# Designing a minibinder along a strand of a Shewanella DUF2726 protein

A tyrosine sits on a β-strand of the DUF2726 domain-containing protein from Shewanella, next to a leucine and an isoleucine. That strand runs through the site addressed here by a 94-residue minibinder. The structures and binding effects that follow, however plausible, were all computed rather than measured.

Target sequence: MGVNIKLNPEKIANKPVGFFNKLNSIAKGKYNILYGTTMDNIVDIDKTDKPEDAHKHLQHCHLDYVVVDDNSAVKLVITDPQHNTPENNEFIDHSLAEVGIKVIHLAKNQQCDESLIRNSLAA

Starting binder: SLKQKNQTKKDKLDHLKRKIKKFAIKFGGVPEDAEIEIEIKDGKLYAKVDLKNDNYKVDIHQEEDGNIFIFFQRKKGGKFKREFILLMSFNILR

The predicted pose of the binder on its target:
């Protein structure tokens, strides 16, 4: 028996409500959105001497939103830099850039830049 | 017709099952041979992952506006950890 965690829909819908609604509106009919995942769930590390350490590191690199197309290909990653160490934010940005995935940084107290998101998905 | 309406609901449910399974396998660590069941009871969606060993849990929460939240959880160290939430627009009842 595990802990029965009950999600409070009001907290999920309200806490990033403005940004979630904007992102969902942009994604409507074309994309799916993953919330609250980590890099180990979306990328593999290639050509490393220490694969165990690399996979463990990926598990600590938090991705607030991952936008995927109908083929489950990752098109855009959105992070709140406050959810990672500065070192992990740099690693996320560099690693995803190497595979052609754009990263948008969103702080909770900043407005969503819809044009940046739309332009990033159009590329 | 009632037969066409029922077939459309079945097709939507089958599509949802395929999508949930696809994301569970690709992003949630669920084995490819896992069986996922989705039921509608009293207008609500219920999901059950094939539980040969009870390592996976998928919960669905549907809002009235057609947004659904699909919670993928995996047991680690005896406790369920949320791997991600899939956010999508879907309303099988419309």
């Amino acid at each position: 028996m595990g802990v029965n965690i009950k999600l409070n829909p009001e907290k999920i819908a309200n806490k990033p409500v403005g940004f979630f609604n904007k992102l969902n509106s942009i994604a409507k009919g074309k994309y799916n959105i993953l919330y609250g995942t980590t890099m180990d769930n979306i990328v593999d590390i290639d050509k490393t001497d220490k694969p165990e350490d690399a996979h463990k590191h990926l598990q600590h690199c938090h991705l607030d939103y991952v936008v995927v197309d109908d083929n489950s290909a990752v098109k855009l990653v959105i992070t709140d830099p406050q959810h990672n160490t500065p070192e992990n934010n740099e690693f996320i940005d560099h690693s995803l850039a190497e595979v052609g995935i754009k990263v948008i940084h969103l702080a909770k107290n900043q407005q969503c830049d819809e044009s940046l998101i739309r332009n990033s998905l159009a590329a | 017709s009632l037969k066409q309406k029922n077939q459309t609901k079945k097709d939507k449910l089958d599509h949802l099952k395929r999508k949930i399974k696809k994301f569970a396998i690709k992003f949630g660590g669920v084995p490819e041979d896992a069986e996922i069941e989705i039921e509608i009871k009293d207008g609500k969606l219920y999901a059950k992952v094939d539980l040969k060993n009870d390592n996976y849990k998928v919960d669905i929460h549907q809002e009235e506006d057609g947004n659904i939240f699909i919670f993928f959880q995996r047991k680690k160290g005896g406790k369920f950890k949320r791997e991600f939430i899939l956010l999508m627009s879907f309303n099988i009842l419309r």

In the starting model, the binder's fourth strand paired with the target's I33 and Y35 through backbone hydrogen bonds. Its first helix laid F23 and F27 against the target's L34 and V68, while its third strand brought F69 and F71 to the target's I12. Each candidate was made from the working design, the best one so far, and compared with it.

## The paired strand

The first candidate combined E83I with L87I and came out ahead in the prediction. The binder's E83 had only grazed the target, whereas I83 packed against the target's N41 and made backbone hydrogen bonds to T37 and N41. I87 kept the leucine's contacts with the target's F20, I33 and Y35. Isoleucine branches at its β-carbon and suits strands, so either edit could have helped. Both entered the working design.

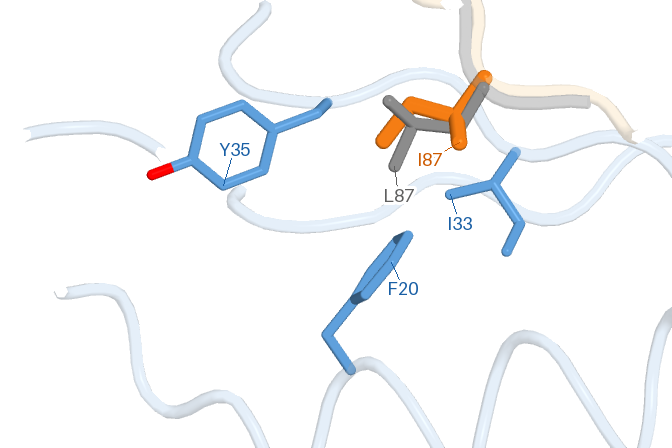
L87I beside the target's F20, I33 and Y35, with the old side chain gray, the new one orange and target residues blue. In every panel, a dashed line is a polar contact in that particular model; the description keeps to bonds found in a majority of the models.

With I83D, the modelled interaction got much weaker. Aspartate hydrogen-bonded to the target's N41 but lost the packing there and the backbone bond to T37. A short, charged side chain is costly to shield from water and a poor strand former, which may explain why I83 served better.

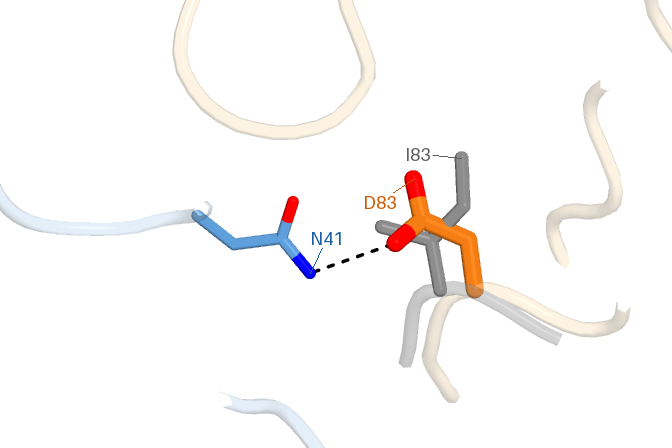
I83D next to the target's N41.

## The helix against the target's L34

K22H together with F27Q was computed to be unfavorable. The binder's F27 had nestled among the target's L34, I42, V68, S72 and V74, a mostly hydrophobic patch that glutamine hardly reached. H22 traded a hydrogen bond to the target's D70 backbone for one to S72. Losing the ring seems the likelier cause, and neither edit was kept.

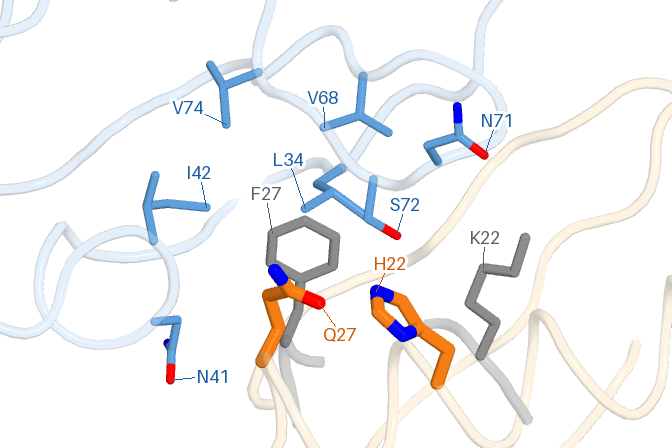
F27Q and K22H, with target residues including L34, I42, V68 and S72.

Pairing F23V with I83F was expected to reduce affinity. Valine was too short to reproduce F23's packing on the target's N32, L34 and V68. The bulkier F83, meanwhile, only brushed the target and lost the isoleucine's backbone hydrogen bonds. Either loss could account for the result, and the pair was dropped.

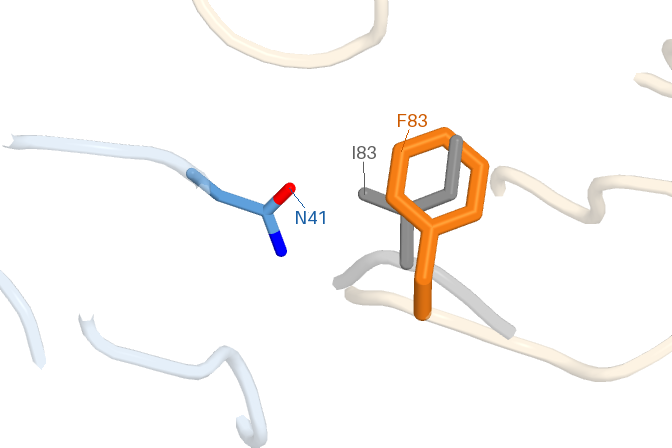
I83F near the target's N41.

The candidate carrying F27Q and F80I fell far behind in the prediction. It could not be placed on the target with confidence, so no new contacts could be trusted. The binder's F80 had made no steady contact, but replacing it may have disturbed the fold while F27's packing was also being removed.

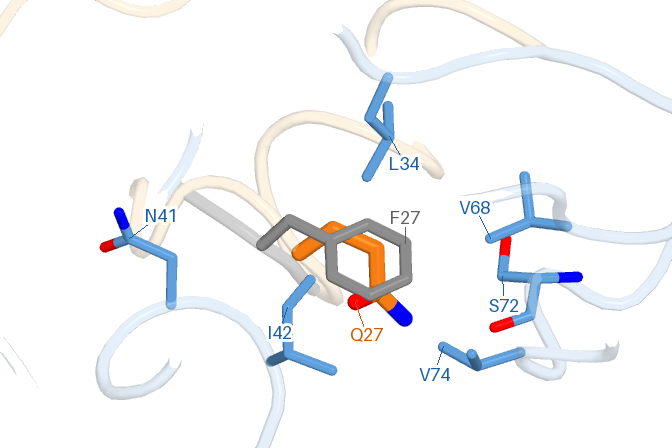
F27Q laid onto the earlier design's pose, with target residues including L34, I42, V68 and V74.

F27S with H61D made the modelled interaction much weaker. Serine left the target's hydrophobic patch uncovered, and the binder's K26 and I87 lost some packing too. New salt bridges, from D61 to the target's K15 and from the binder's K19 to D70, evidently did not compensate. The working design kept F27.

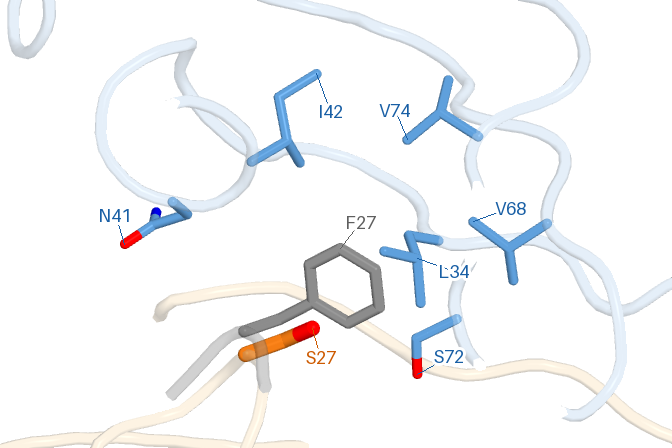
F27S facing the target's L34, N41, I42, V68, S72 and V74.

## Along the helix and across to the strand

H15Y, in the binder's first helix, was computed to be favorable and was carried forward. Neither histidine nor tyrosine made steady contact with the target, so the contacts did not explain the gain. An effect within the binder itself was one possibility.

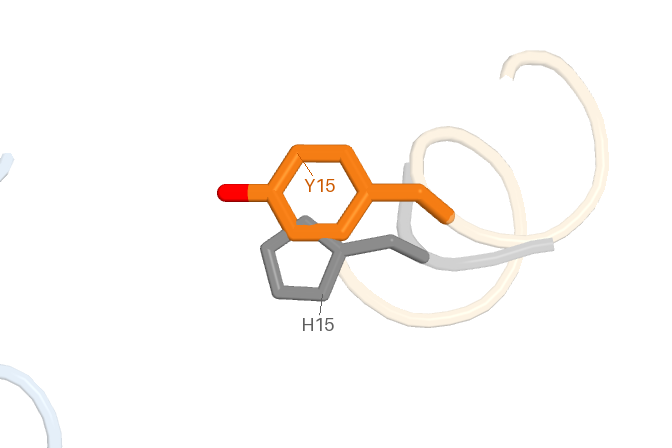
H15Y, with no target residue close enough to be drawn.

On the paired strand, I85M came out behind in the prediction. Methionine kept both the backbone pairing and the packing with the target's Y35, although the binder's K19 stopped packing on N32. A flexible, unbranched side chain may have supported the strand less well than isoleucine, which stayed.

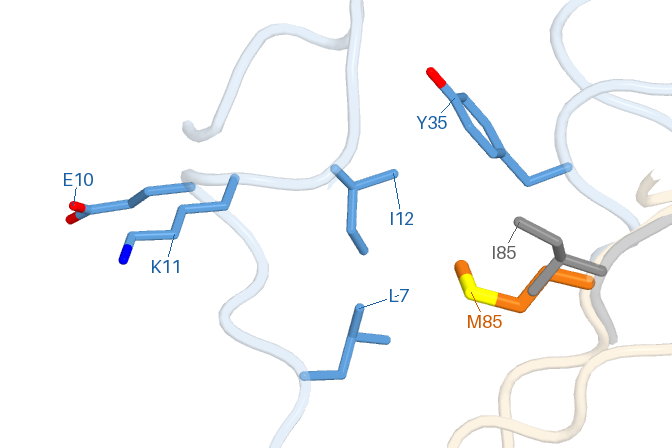
I85M among the target's L7, E10, K11, I12 and Y35.

G28A left the predicted interaction essentially unchanged. The pose shifted, but this position in the binder's helix had no steady target contact with either residue. Alanine generally favors a helix more than glycine does, yet no benefit showed and the edit was not adopted.

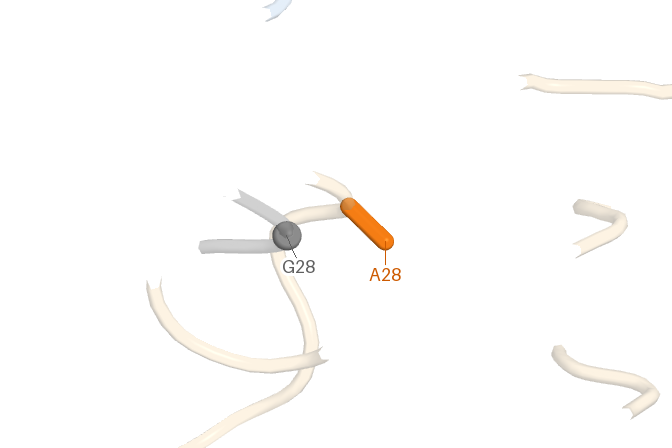
G28A, with no target residue near enough to appear.

Together, T8S and F23Y were expected to enhance affinity. Y23 kept the ring's packing on the target's L34 and V68 and hydrogen-bonded to N32, a good match for a spot where hydrophobic and polar surfaces meet. As the pose shifted, the binder's M88 replaced K19 against N32, and I87 lost its packing on Y35. Position 8 had no steady contact, making tyrosine the likelier, though unproven, contributor. Both edits were kept.

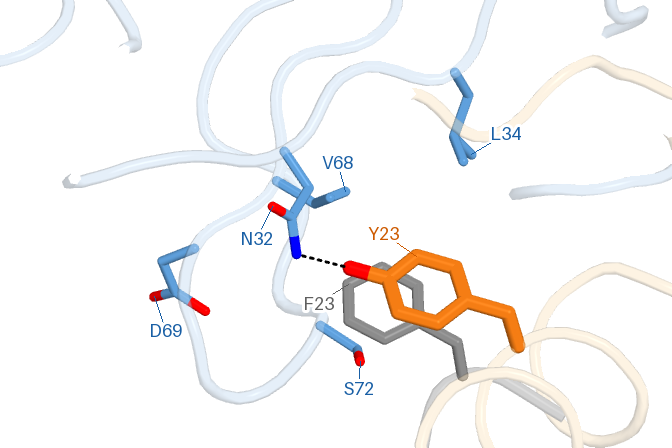
F23Y with the target's N32, L34, V68, D69 and S72.

## The sheet and its flanks

The modelled interaction got stronger with H61A and Q73Y, and both joined the working design. The binder's H61 had packed on the target's L7, N8 and I12 and hydrogen-bonded to the N8 backbone. Alanine gave up nearly all of that, and Y73 made no steady contact. However, the binder's R74 gained a salt bridge to the target's D40 and a hydrogen bond to N41, so the benefit may have been indirect.

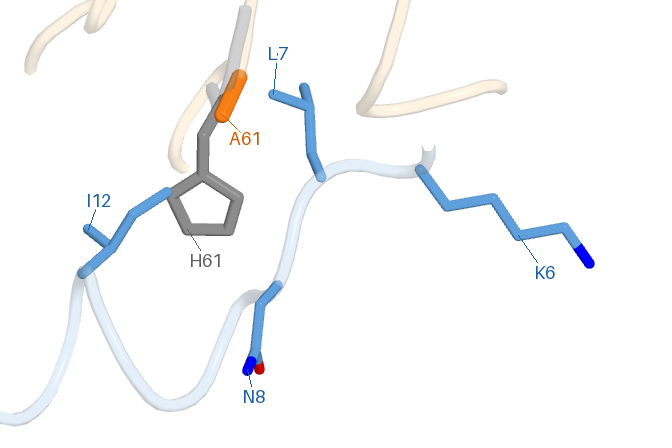
H61A beside the target's K6, L7, N8 and I12.

I87L with S89Q was computed to be strongly unfavorable. L87 still paired with the target's I33 and packed on F20, and it also reached N24. Q89, in a binder loop, hydrogen-bonded to the target's N24 backbone and leaned on K28. These added contacts did not explain the decline, and the pair was set aside.

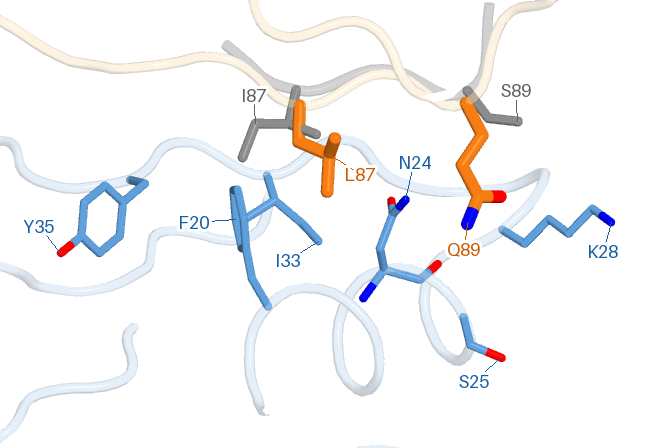
I87L and S89Q, with target residues including F20, N24, K28 and I33.

K57M plus F84L was expected to reduce affinity sharply. M57 found the target's I5, but leucine at 84 packed on T37 in place of L34. The pose moved, the binder's F27 lost touch with V74, and R74 lost its links to D40 and N41. The F84 ring may have helped hold the binder in place, and neither edit was retained.

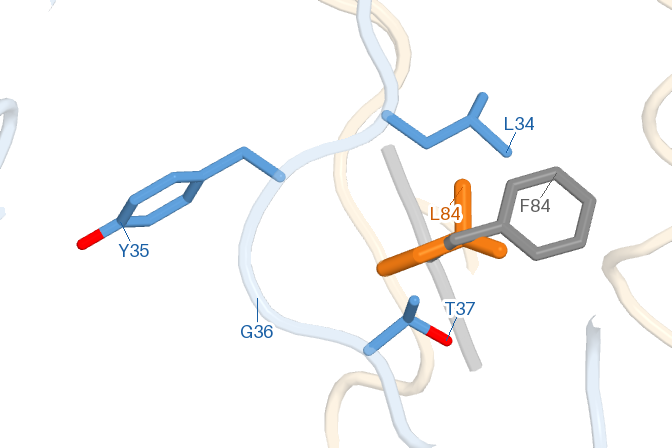
F84L alongside the target's L34, Y35, G36 and T37.

The candidate with K26H and M88T came out far behind in the prediction. Histidine reproduced lysine's contacts with the target's S72, while threonine replaced methionine's packing on N32 with a hydrogen bond. The binder's K19, K22 and K76 also gained hydrogen bonds. Lost methionine packing might have mattered, but the contacts offered little explanation for so large a drop. K26 and M88 stayed.

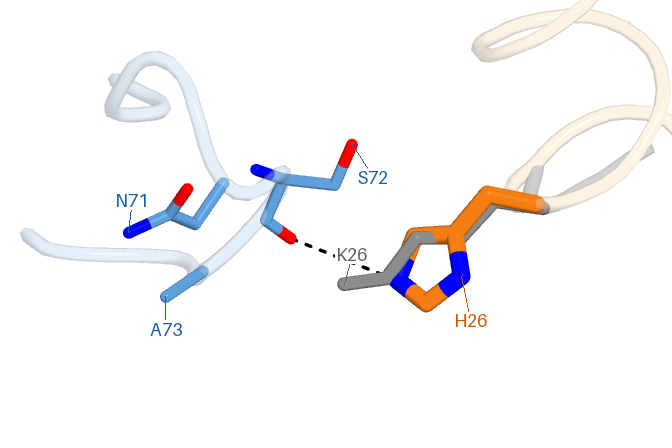
K26H by the target's N71, S72 and A73.

I60V and F69I together left the modelled interaction much weaker. The binder's F69 had spanned the target's I12, K15 and F20, whereas isoleucine reached only K15. V60 gave up a marginal contact with L7, and I87 stopped packing on I33. Reduced hydrophobic cover probably outweighed a new salt bridge from the binder's D59 to K11, and the edits were discarded.

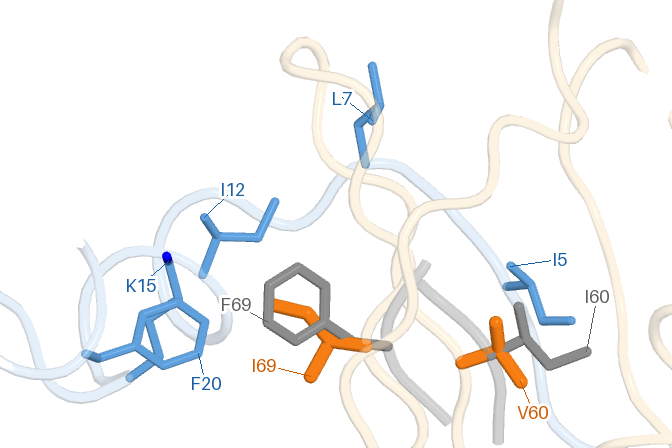
F69I and I60V, with the target's I5, L7, I12, K15 and F20.

## The paired strand and its neighbors

I85Y with L86V was computed to be highly unfavorable. Both positions kept their partners, the target's Y35 and L34 respectively, but the pose shifted. The binder lost K26's hydrogen bond to S72, R74's salt bridge to D40 and I87's packing on I33. Changing side-chain sizes mid-strand may have unsettled the surrounding interface, so the working design stood.

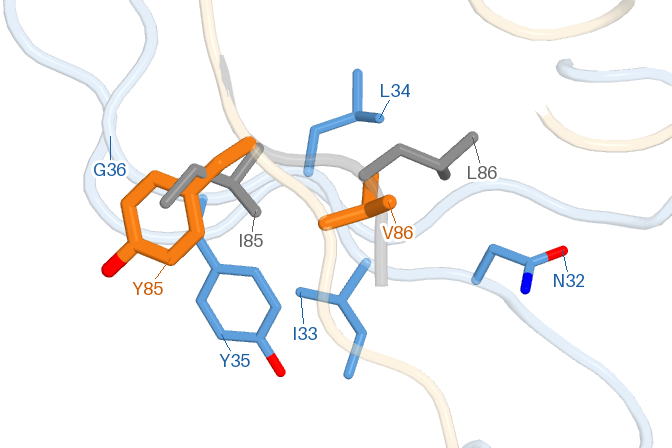
I85Y and L86V along the target's strand from N32 to G36.

Combining K26S with I83N was expected to reduce affinity. Serine lost the lysine's packing and hydrogen bond at the target's S72. Like aspartate before it, N83 hydrogen-bonded to the target's N41 while giving up the backbone bond to T37. Both changes plausibly cost something, and neither was carried forward.

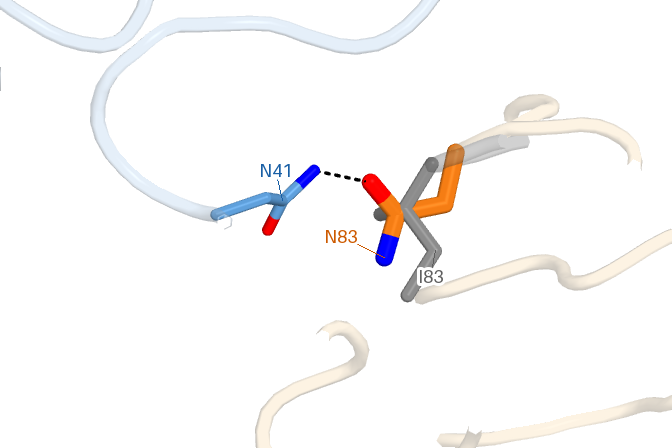
I83N beside the target's N41.

I87K and S89A came out behind in the prediction and were not kept. Lysine preserved the pairing with the target's I33, packed on F20, N24 and Y35, and hydrogen-bonded to N24, while A89 remained peripheral. But packing on I33 disappeared, as did the binder's N67 bond to N24 and F69's contact with I12. A charged residue may have been awkward on this largely hydrophobic surface.

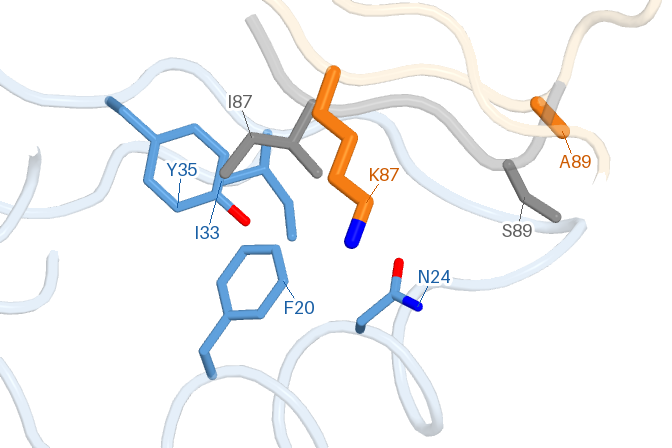
I87K and S89A with the target's F20, N24, I33 and Y35.

## What this target wants

The best design overall carried T8S, H15Y, F23Y, H61A, Q73Y, E83I and L87I. It came out far ahead of the start in the prediction, with a confidently modelled interface.

Final binder: SLKQKNQSKKDKLDYLKRKIKKYAIKFGGVPEDAEIEIEIKDGKLYAKVDLKNDNYKVDIAQEEDGNIFIFFYRKKGGKFKRIFILIMSFNILR

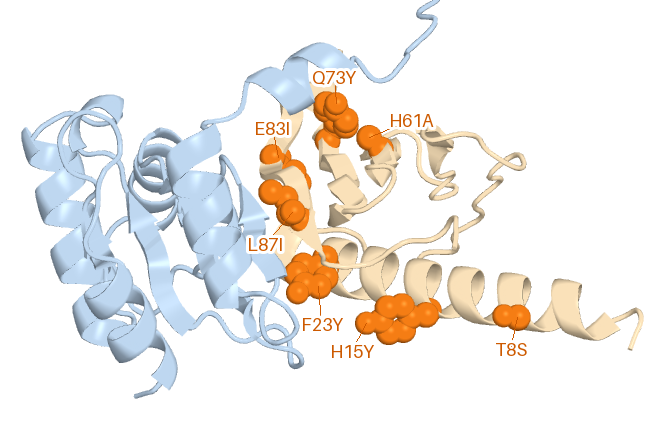
The final complex, with the target pale blue, the binder pale orange and side chains that differ from the start as orange spheres.

The predictions favored a binder strand paired with the target's I33 and Y35, with isoleucine at binder positions 83, 85 and 87. They also favored surrounding the target's L34 with the binder's F84, L86 and helix aromatics: F27 on the hydrophobic patch and Y23 where a hydroxyl could reach N32. On the other side of the strand, the binder's F69 and F71 covered the target's I12. At the rim, the preferred design held K26 against the target's S72, M88 against N32, N67 against N24 and R74 against D40 and N41.

The predictions argued against shrinking the rings at binder positions 23, 27, 69 and 84, placing polar or charged side chains at 27, 83 or 87, and replacing I85. Much of that evidence came from paired edits, so individual effects remain uncertain. Extra hydrogen bonds and salt bridges were generally computed to be a poor trade for lost packing.